# A nanobody against a Bacillaceae glutaredoxin domain, mutant by mutant

The target was a glutaredoxin domain-containing protein from Bacillaceae. Glutaredoxins are small redox proteins that work through an active-site cysteine.

Target sequence: MSTSIIVYTQQSCSHCHRQMEWMNKKHIPFEERDISNEDCRNEFLDLEGKGTPLTLLKSKNTNEIITGFNEKMLAKRLLLD

The binder was a nanobody, numbered here straight along its chain.

Starting nanobody sequence: EVQLLESGGGLVQPGGSLRLSCAASGRVDNIASAAWFRQAPGKERELVSEIDPDGNTYYADSVKGRFTISRDNSKNTLYLQMNSLKPEDTAVYYCNAVVADEILYIFYWGQGTLVTVSS

Backbone model:
């Protein structure tokens, strides 16, 4: 089963940059969607986003949202041993 | 936590001016950026103007040259000076503040203030 990962970000958001760097180091593929872009911002607002970074985990049957660079939660959900 | 309270909306004739205020209270020390959004009936909420932590400003094309965003950090208050108002500026205007915490840039919203531009 593949899971697609989308990270909604802002350029001024230091936690967004930290999360993307962490994900790159862990070799976790993701798509960045910068909410300075109008379409990406509308997506973020439609998800009722509470802040950035916002990580959307899309799988076959479920969508999950992780809010903020919570490294422990991200590791638990994204790193399968 | 941050609370935002907008004021200054009302009914104004085309060509007129209004100044919106947004007072922030609570834990205001970590406000990183602030913005005004608006929502007209039947439309999506759109960004009107934003001011970042360094004081750089952004304006939507539809309001450039007519609207000015500013802030007074001593009062924790964001302003939107709206000049040369047009009927298409009619909307509920929302204050938005972005607050940095340890893992998240949190978005806070006011309840909105109605601006009606009509003759």
């Amino acid at each position: 089963m593949s899971t697609s990962i989308i990270v909604y970000t802002q350029q001024s958001c230091s936690h967004c940059h930290r999360q993307m760097e962490w994900m790159n180091k862990k070799h976790i593929p993701f798509e960045e969607r910068d909410i300075s872009n109008e379409d990406c911002r509308n997506e973020f607002l439609d998800l009722e986003g509470k802040g950035t970074p916002l990580t959307l985990l899309k799988s076959k049957n479920t969508n999950e949202i992780i809010t903020g660079f919570n490294e422990k939660m991200l590791a638990k959900r994204l790193l399968l041993d | 936590e941050v609370q935002l309270l907008e004021s200054g909306g009302g009914l104004v004739q085309p060509g007129g001016s209004l100044r919106l205020s947004c007072a922030a209270s609570g834990r205001v020390d970590n406000i990183a950026s602030a913005a005004w959004f608006r929502q007209a009936p039947g439309k999506e909420r759109e960004l009107v103007s934003e001011i970042d932590p360094d004081g750089n400003t952004y304006y939507a094309d539809s309001v450039k040259g007519r609207f000015t965003i500013s802030r007074d950090n001593s009062k924790n208050t964001l302003y939107l000076q709206m000049n040369s108002l047009k009927p298409e500026d009619t909307a509920v205007y929302y204050c938005n503040a972005v607050v940095a915490d340890e893992i998240l840039y949190i978005f806070y919203w006011g309840q909105g203030t109605l601006v009606t531009v009509s003759s």

Every structure and every binding effect described here was computed; none was measured in a laboratory.

In the starting model, the third binding loop (CDR3) did most of the work. The backbones of Asp101 and Glu102 hydrogen-bonded to the target's His15. Ile103 paired backbone to backbone with target Phe69, Tyr105 with Thr52, and Phe107 with Lys50. The side chains of Ile103 and Leu104 lay over the target's Gly51–Thr52 and Thr67–Asn70 stretches, and that of Tyr105 lay against Cys13 and His15. From the nanobody framework, Phe37 touched target Arg41, Glu44 met Asn42, and Trp109 rested on Leu45.

## Mutant 1: position 107

The first mutation put tryptophan in place of Phe107, near the end of CDR3. The phenylalanine had sat among the target's Gln10, Ile35, Phe44, Lys50 and Gly51. Predicted affinity rose sharply, and this mutant became the parent. Trp107 kept the backbone pairing with Lys50, gained a hydrogen bond to Gln10 and reached Leu45. A larger aromatic side chain with some polar character probably suited this mixed surface better. Elsewhere, Leu104 gave up its contacts with Thr52, Thr67 and Gly68, keeping only Gly51.

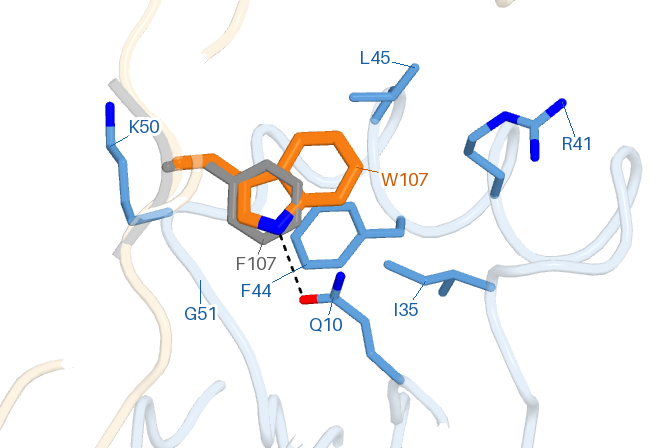
Tryptophan in place of Phe107, with the old side chain in gray, the new one in orange and target residues, including Gln10, Ile35, Phe44 and Leu45, in blue. The close-ups each come from a single predicted structure, whose polar contacts are dashed; some don't hold up in repeat predictions, and the text doesn't count them.

## Mutant 2: position 102

Next came proline in place of Glu102, whose backbone hydrogen-bonded to target His15. Predicted affinity fell steeply, and the parent stayed as it was. The model still showed the bond to His15, so the contacts do not explain the drop. Proline's rigidity may have strained the loop, though this is only an inference.

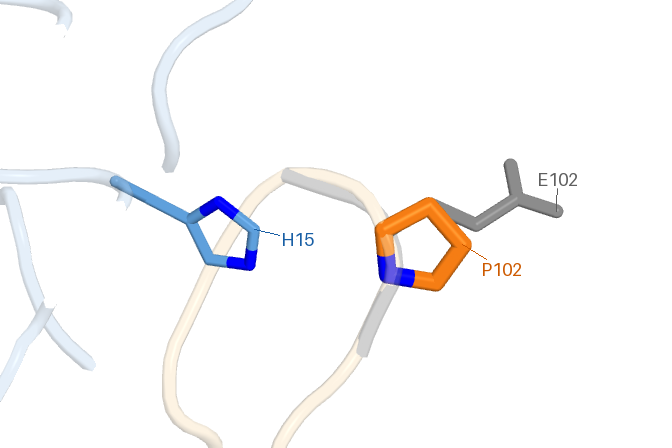
Proline in place of Glu102, beside target His15.

## Mutant 3: position 101

Here leucine took the place of Asp101, another residue that held His15 through its backbone. The mutant fell below the parent in predicted affinity, by a clear but not extreme margin, and was dropped. The backbone bond survived, while neighboring Ile103 lost its contact with target Gly68. Exchanging a charged side chain for a greasy one may have disturbed the loop, but the contacts give little direct evidence.

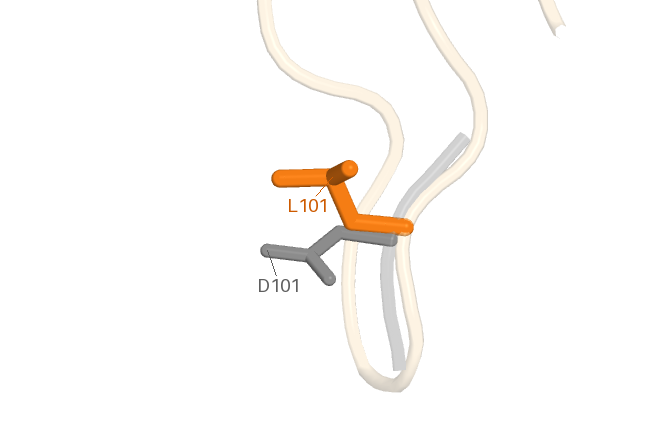
Leucine in place of Asp101, where no target residue is close enough to be drawn.

## Mutant 4: positions 104 and 105

Two mutations arrived together: serine in place of Leu104 and threonine in place of Tyr105. In the parent, Leu104 touched Gly51. The Tyr105 side chain hydrogen-bonded to the backbone of Ser12 and lay against Ser12, Cys13 and His15. The result was a large fall in predicted affinity, and the parent was kept. Ser104 made only loose contact with the target, and Thr105 reached Cys13 alone, although its backbone pairing with Thr52 held. Both new side chains were smaller, which probably cost contact surface; the pair cannot show which mattered more.

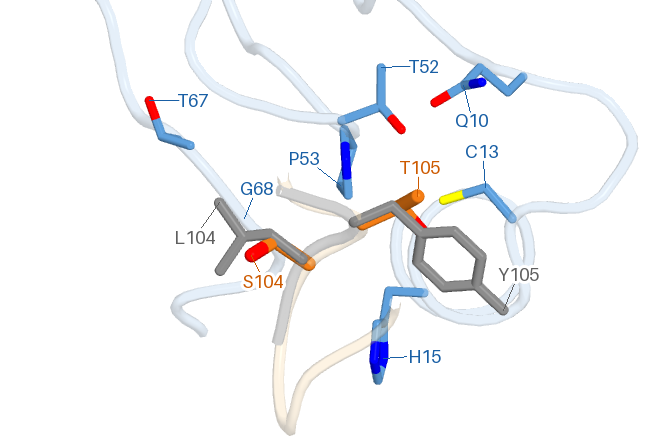
Serine in place of Leu104 and threonine in place of Tyr105, near target Cys13, His15, Thr52 and Gly68.

## Mutant 5: positions 103 and 105

This mutant carried valine in place of Ile103, which had covered target Gly68 and Phe69, and aspartate in place of Tyr105, with its contacts around Ser12, Cys13 and His15. Again predicted affinity dropped a long way, leaving the parent unchanged. Both backbone pairings remained, but Val103 lost its side-chain contacts and Asp105 kept only Cys13. Losing the aromatic ring and adding a negative charge at 105 likely hurt, though valine's share is unknown.

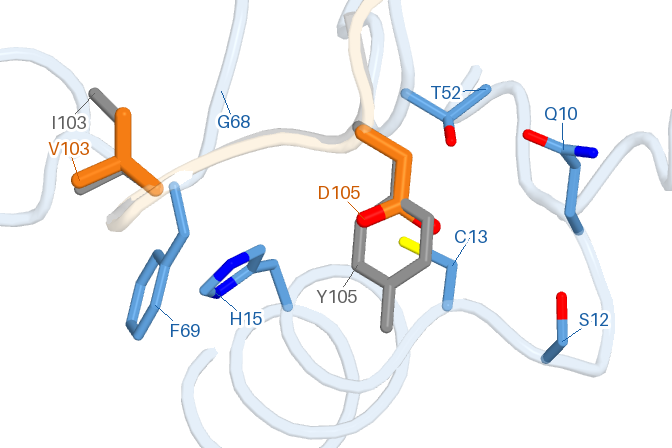
Valine in place of Ile103 and aspartate in place of Tyr105, near target Ser12, Cys13, His15 and Phe69.

## Mutant 6: positions 104 and 105

Valine in place of Leu104 was combined with proline in place of Tyr105. The old residues were the Gly51 contact and the Ser12–His15 anchor already described. Predicted affinity was far lower, so the parent stood. The model gave no trustworthy placement for this mutant, and no new contacts can be read from it. Proline's stiffness is a plausible culprit, but it was not tested alone.

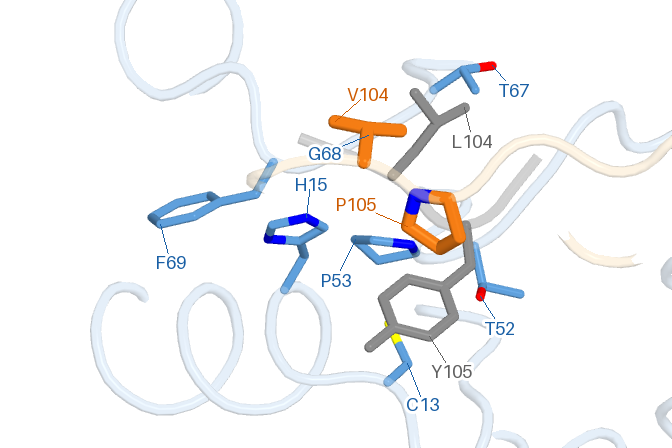
Valine in place of Leu104 and proline in place of Tyr105, laid onto the earlier design's pose near target Cys13, His15 and Thr52.

## Mutant 7: positions 104 and 107

Tyrosine in place of Leu104 came with asparagine in place of Trp107. Leu104 touched Gly51; Trp107 bonded to Gln10 and covered Ile35, Phe44 and Leu45. The parent survived this challenge too, as predicted affinity fell heavily. Binding was not modelled reliably enough to list contacts. Asparagine is much smaller than tryptophan and not aromatic, a likely handicap, but the pair leaves the cause open.

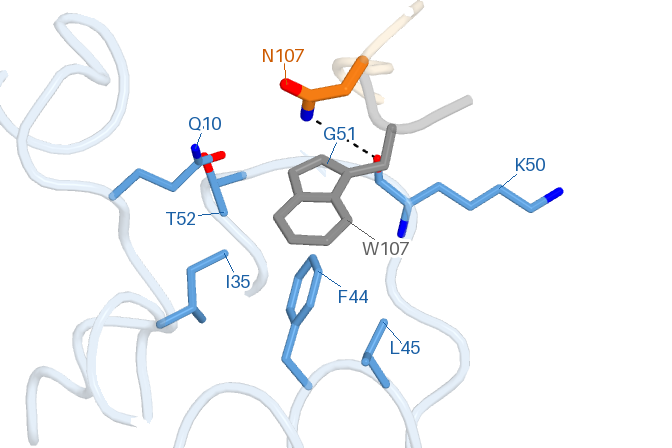
The asparagine in place of Trp107, from the mutant that also changed Leu104, near target Gln10, Ile35, Phe44 and Leu45.

## Mutant 8: position 104

Tyrosine in place of Leu104 was then tried by itself, again replacing a side chain that rested on Gly51. On its own it produced a large fall in predicted affinity, and the parent was retained. Yet Tyr104 touched Gly51, Thr67 and Gly68, more of the target than leucine had. The contacts therefore do not explain the loss; tyrosine's bulk may have fitted poorly. The result also means that asparagine need not have caused the previous failure.

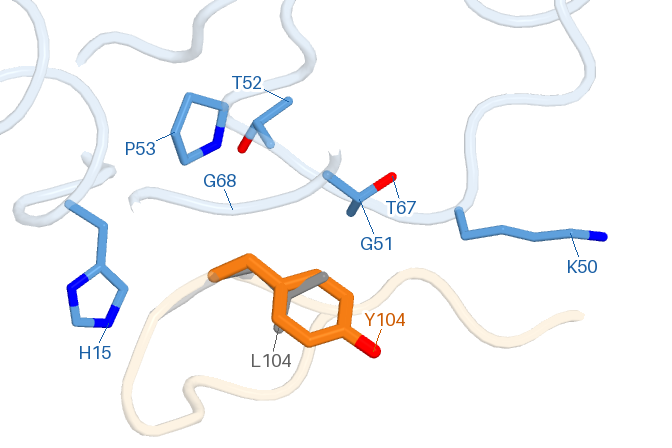
Tyrosine in place of Leu104, near target Gly51, Thr67 and Gly68.

## Mutant 9: position 105

Glutamate in place of Tyr105 tested this position alone, removing the side chain that bonded to Ser12 and lay against Cys13 and His15. Predicted affinity fell far below that of the parent, which remained in place. Glu105 held on to Cys13 and the backbone pairing with Thr52, but nothing else. A charged, non-aromatic side chain seems a poor substitute here, in line with the aspartate mutant.

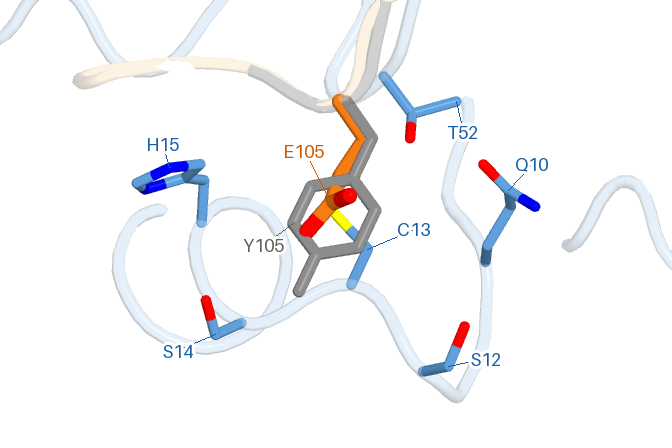
Glutamate in place of Tyr105, near target Ser12, Cys13, His15 and Thr52.

## Mutant 10: positions 104 and 105

Glutamine in place of Leu104 was paired with leucine in place of Tyr105. The parent's side chains touched Gly51 at the first position and Ser12, Cys13 and His15 at the second. Predicted affinity fell, plainly though less drastically than in the mutant before, and the parent carried on. Gln104 made no firm contact, while Leu105 kept Cys13 and the Thr52 pairing. Polar glutamine may have been less at home than leucine, but the two effects cannot be separated.

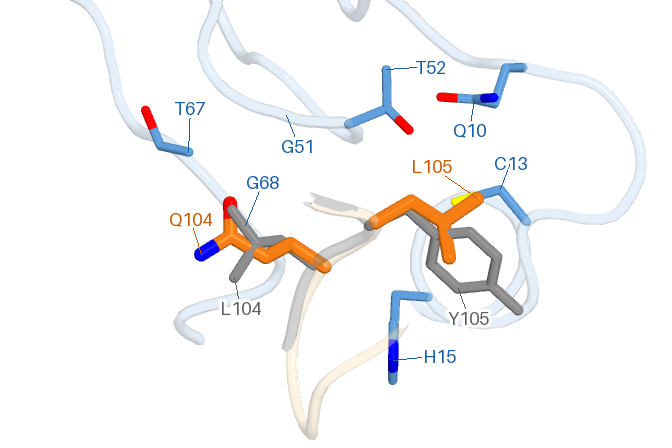
Glutamine in place of Leu104 and leucine in place of Tyr105, near target Cys13, Gly51, Thr52 and Gly68.

## Mutant 11: positions 103 and 104

This time asparagine stood in place of Ile103, which had covered Gly68 and Phe69, and methionine in place of Leu104, which had touched Gly51. Predicted affinity rose by a clear margin, making this mutant the new parent. Asn103 kept only the backbone pairing with Phe69. Met104 spread over Gly51, Thr67 and Gly68, while Trp107 lost its contact with Leu45. Methionine's long, flexible, nonpolar side chain may have helped, but tyrosine had touched the same three residues and failed, so contact alone is not the answer.

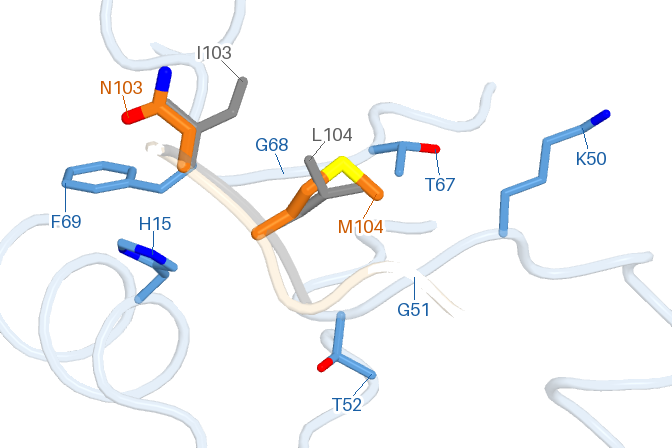
Asparagine in place of Ile103 and methionine in place of Leu104, near target Gly51, Thr67, Gly68 and Phe69.

## Mutant 12: positions 105 and 107

Phenylalanine in place of Tyr105 was joined by aspartate in place of Trp107. Tyr105 still held Ser12, Cys13 and His15, and Trp107 still met Gln10, Ile35 and Phe44. A steep fall in predicted affinity followed, and the parent was kept. No dependable pose emerged from which to read contacts. A negative charge facing nonpolar Ile35 and Phe44 is the likelier problem, yet phenylalanine was never isolated.

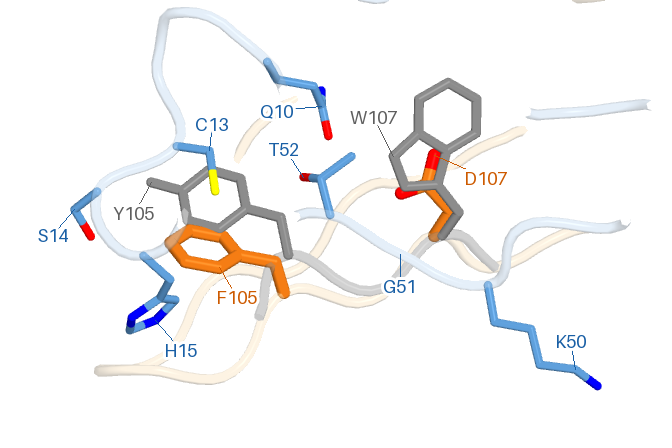
Phenylalanine in place of Tyr105 and aspartate in place of Trp107, laid onto the earlier design's pose near target Gln10, Cys13, His15 and Lys50.

## Mutant 13: positions 103 and 105

Glycine in place of Asn103 accompanied arginine in place of Tyr105. Asn103 contributed its backbone pairing with Phe69, and Tyr105 its anchor around Ser12, Cys13 and His15. Predicted affinity collapsed relative to the parent, which stayed. The modelled placement was too uncertain to interpret. Glycine's added flexibility and arginine's charge are both possible reasons, and neither can be singled out.

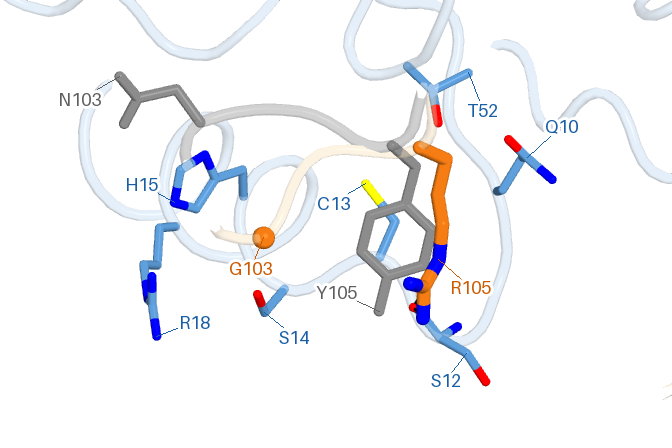
Glycine in place of Asn103 and arginine in place of Tyr105, near target Ser12, Cys13, His15 and Arg18.

## Mutant 14: position 107

Histidine in place of Trp107 was a lone mutation at the site that bonded to Gln10 and covered Ile35 and Phe44. It brought a large fall in predicted affinity, and the parent held its place. His107 kept the Gln10 bond and the Lys50 backbone pairing but lost the side-chain packing. Those hydrogen bonds were evidently not enough in the prediction; histidine's smaller, more polar ring probably covered the nonpolar surface less well.

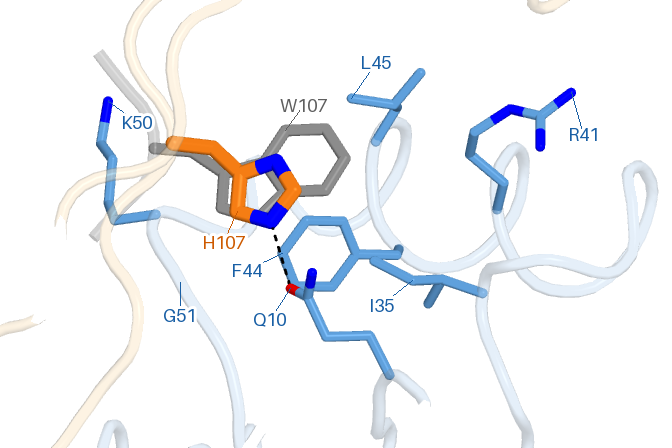
Histidine in place of Trp107, near target Gln10, Ile35, Phe44 and Lys50.

## Mutant 15: positions 105 and 106

Leucine in place of Tyr105 returned, now with alanine in place of Ile106. Tyr105 held Ser12, Cys13 and His15, whereas Ile106 had only brushed Lys50 and Gly51. Predicted affinity rose clearly, and the mutant became the parent. Leu105 touched Gln10 and Cys13 and kept the Thr52 pairing, but gave up the bond to Ser12. Ala106 sat as loosely as isoleucine had. Asn103 gained Gly68 while Met104 lost Gly51. These mixed changes do not account for the gain, nor show which mutation supplied it.

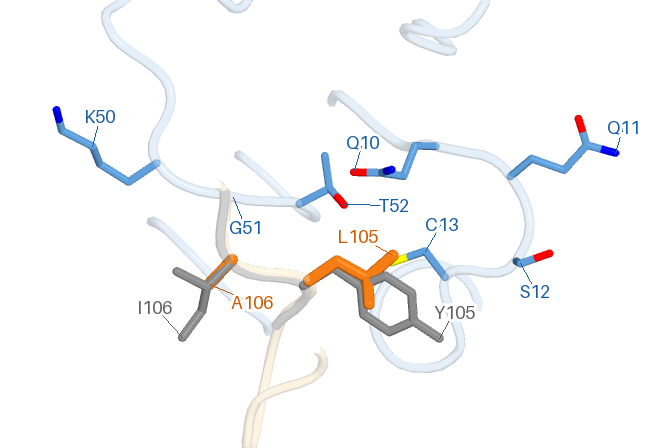
Leucine in place of Tyr105 and alanine in place of Ile106, near target Gln10, Cys13, Lys50 and Gly51.

## Mutant 16: positions 105 and 107

Finally, methionine in place of Leu105 was combined with asparagine in place of Trp107. Leu105 touched Gln10 and Cys13; Trp107 bonded to Gln10 and covered Ile35, Phe44 and Leu45. Predicted affinity fell far, and the parent was left standing. Met105 kept Cys13, but Asn107 retained only its backbone pairing with Lys50. Losing tryptophan's broad aromatic surface is the probable main cost, although methionine's part is unresolved.

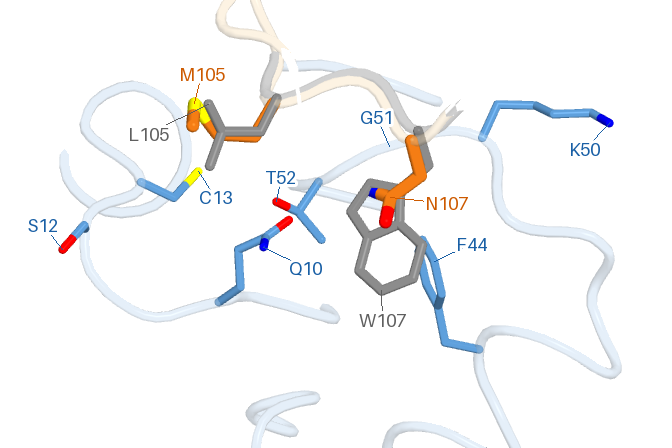
Methionine in place of Leu105 and asparagine in place of Trp107, near target Gln10, Cys13, Phe44 and Lys50.

## The final design

The best design was mutant 15, with Asn103, Met104, Leu105, Ala106 and Trp107. Its predicted affinity was far above that of the starting nanobody, and its modelled interface was confident.

Final nanobody sequence: EVQLLESGGGLVQPGGSLRLSCAASGRVDNIASAAWFRQAPGKERELVSEIDPDGNTYYADSVKGRFTISRDNSKNTLYLQMNSLKPEDTAVYYCNAVVADENMLAWYWGQGTLVTVSS

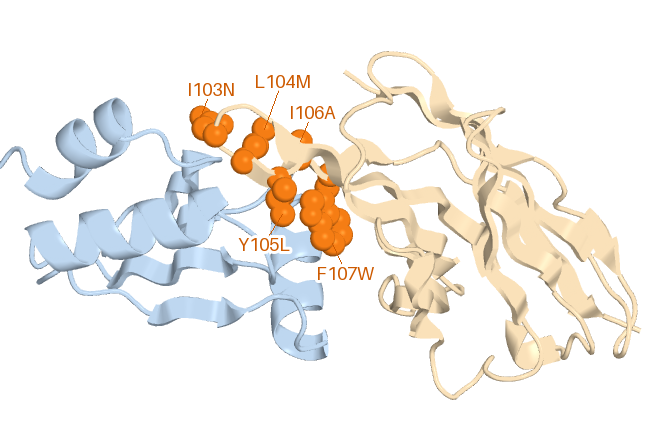
The whole final complex, with the target in pale blue, the nanobody in pale orange and the side chains that differ from the start as orange spheres.

## What this target wants from a binder

The predictions favored a CDR3 that runs along the target from His15 to Lys50, held by backbone bonds and filled in by well-chosen side chains. Position 107 carried the clearest lesson: it wanted a large aromatic, tryptophan above phenylalanine, against Gln10, Ile35, Phe44 and Leu45. Histidine alone failed there, and asparagine and aspartate appeared only in failing pairs.

Position 105, facing Cys13, worked with tyrosine or, in the right company, leucine. Glutamate alone was costly; aspartate, arginine, threonine and proline also failed, but always beside another mutation. Position 104, near Gly51, Thr67 and Gly68, did best with a flexible nonpolar side chain. Methionine succeeded alongside Asn103, tyrosine alone failed, and pairs containing serine, glutamine or valine lost ground.

Asparagine at 103 and alanine at 106 were acceptable in winning pairs, but their own value is unproven. At 101 and 102, the predictions favored keeping aspartate and glutamate, and especially avoiding proline at 102. Backbone bonds alone did not rescue a poor side chain, and added contacts did not guarantee a gain.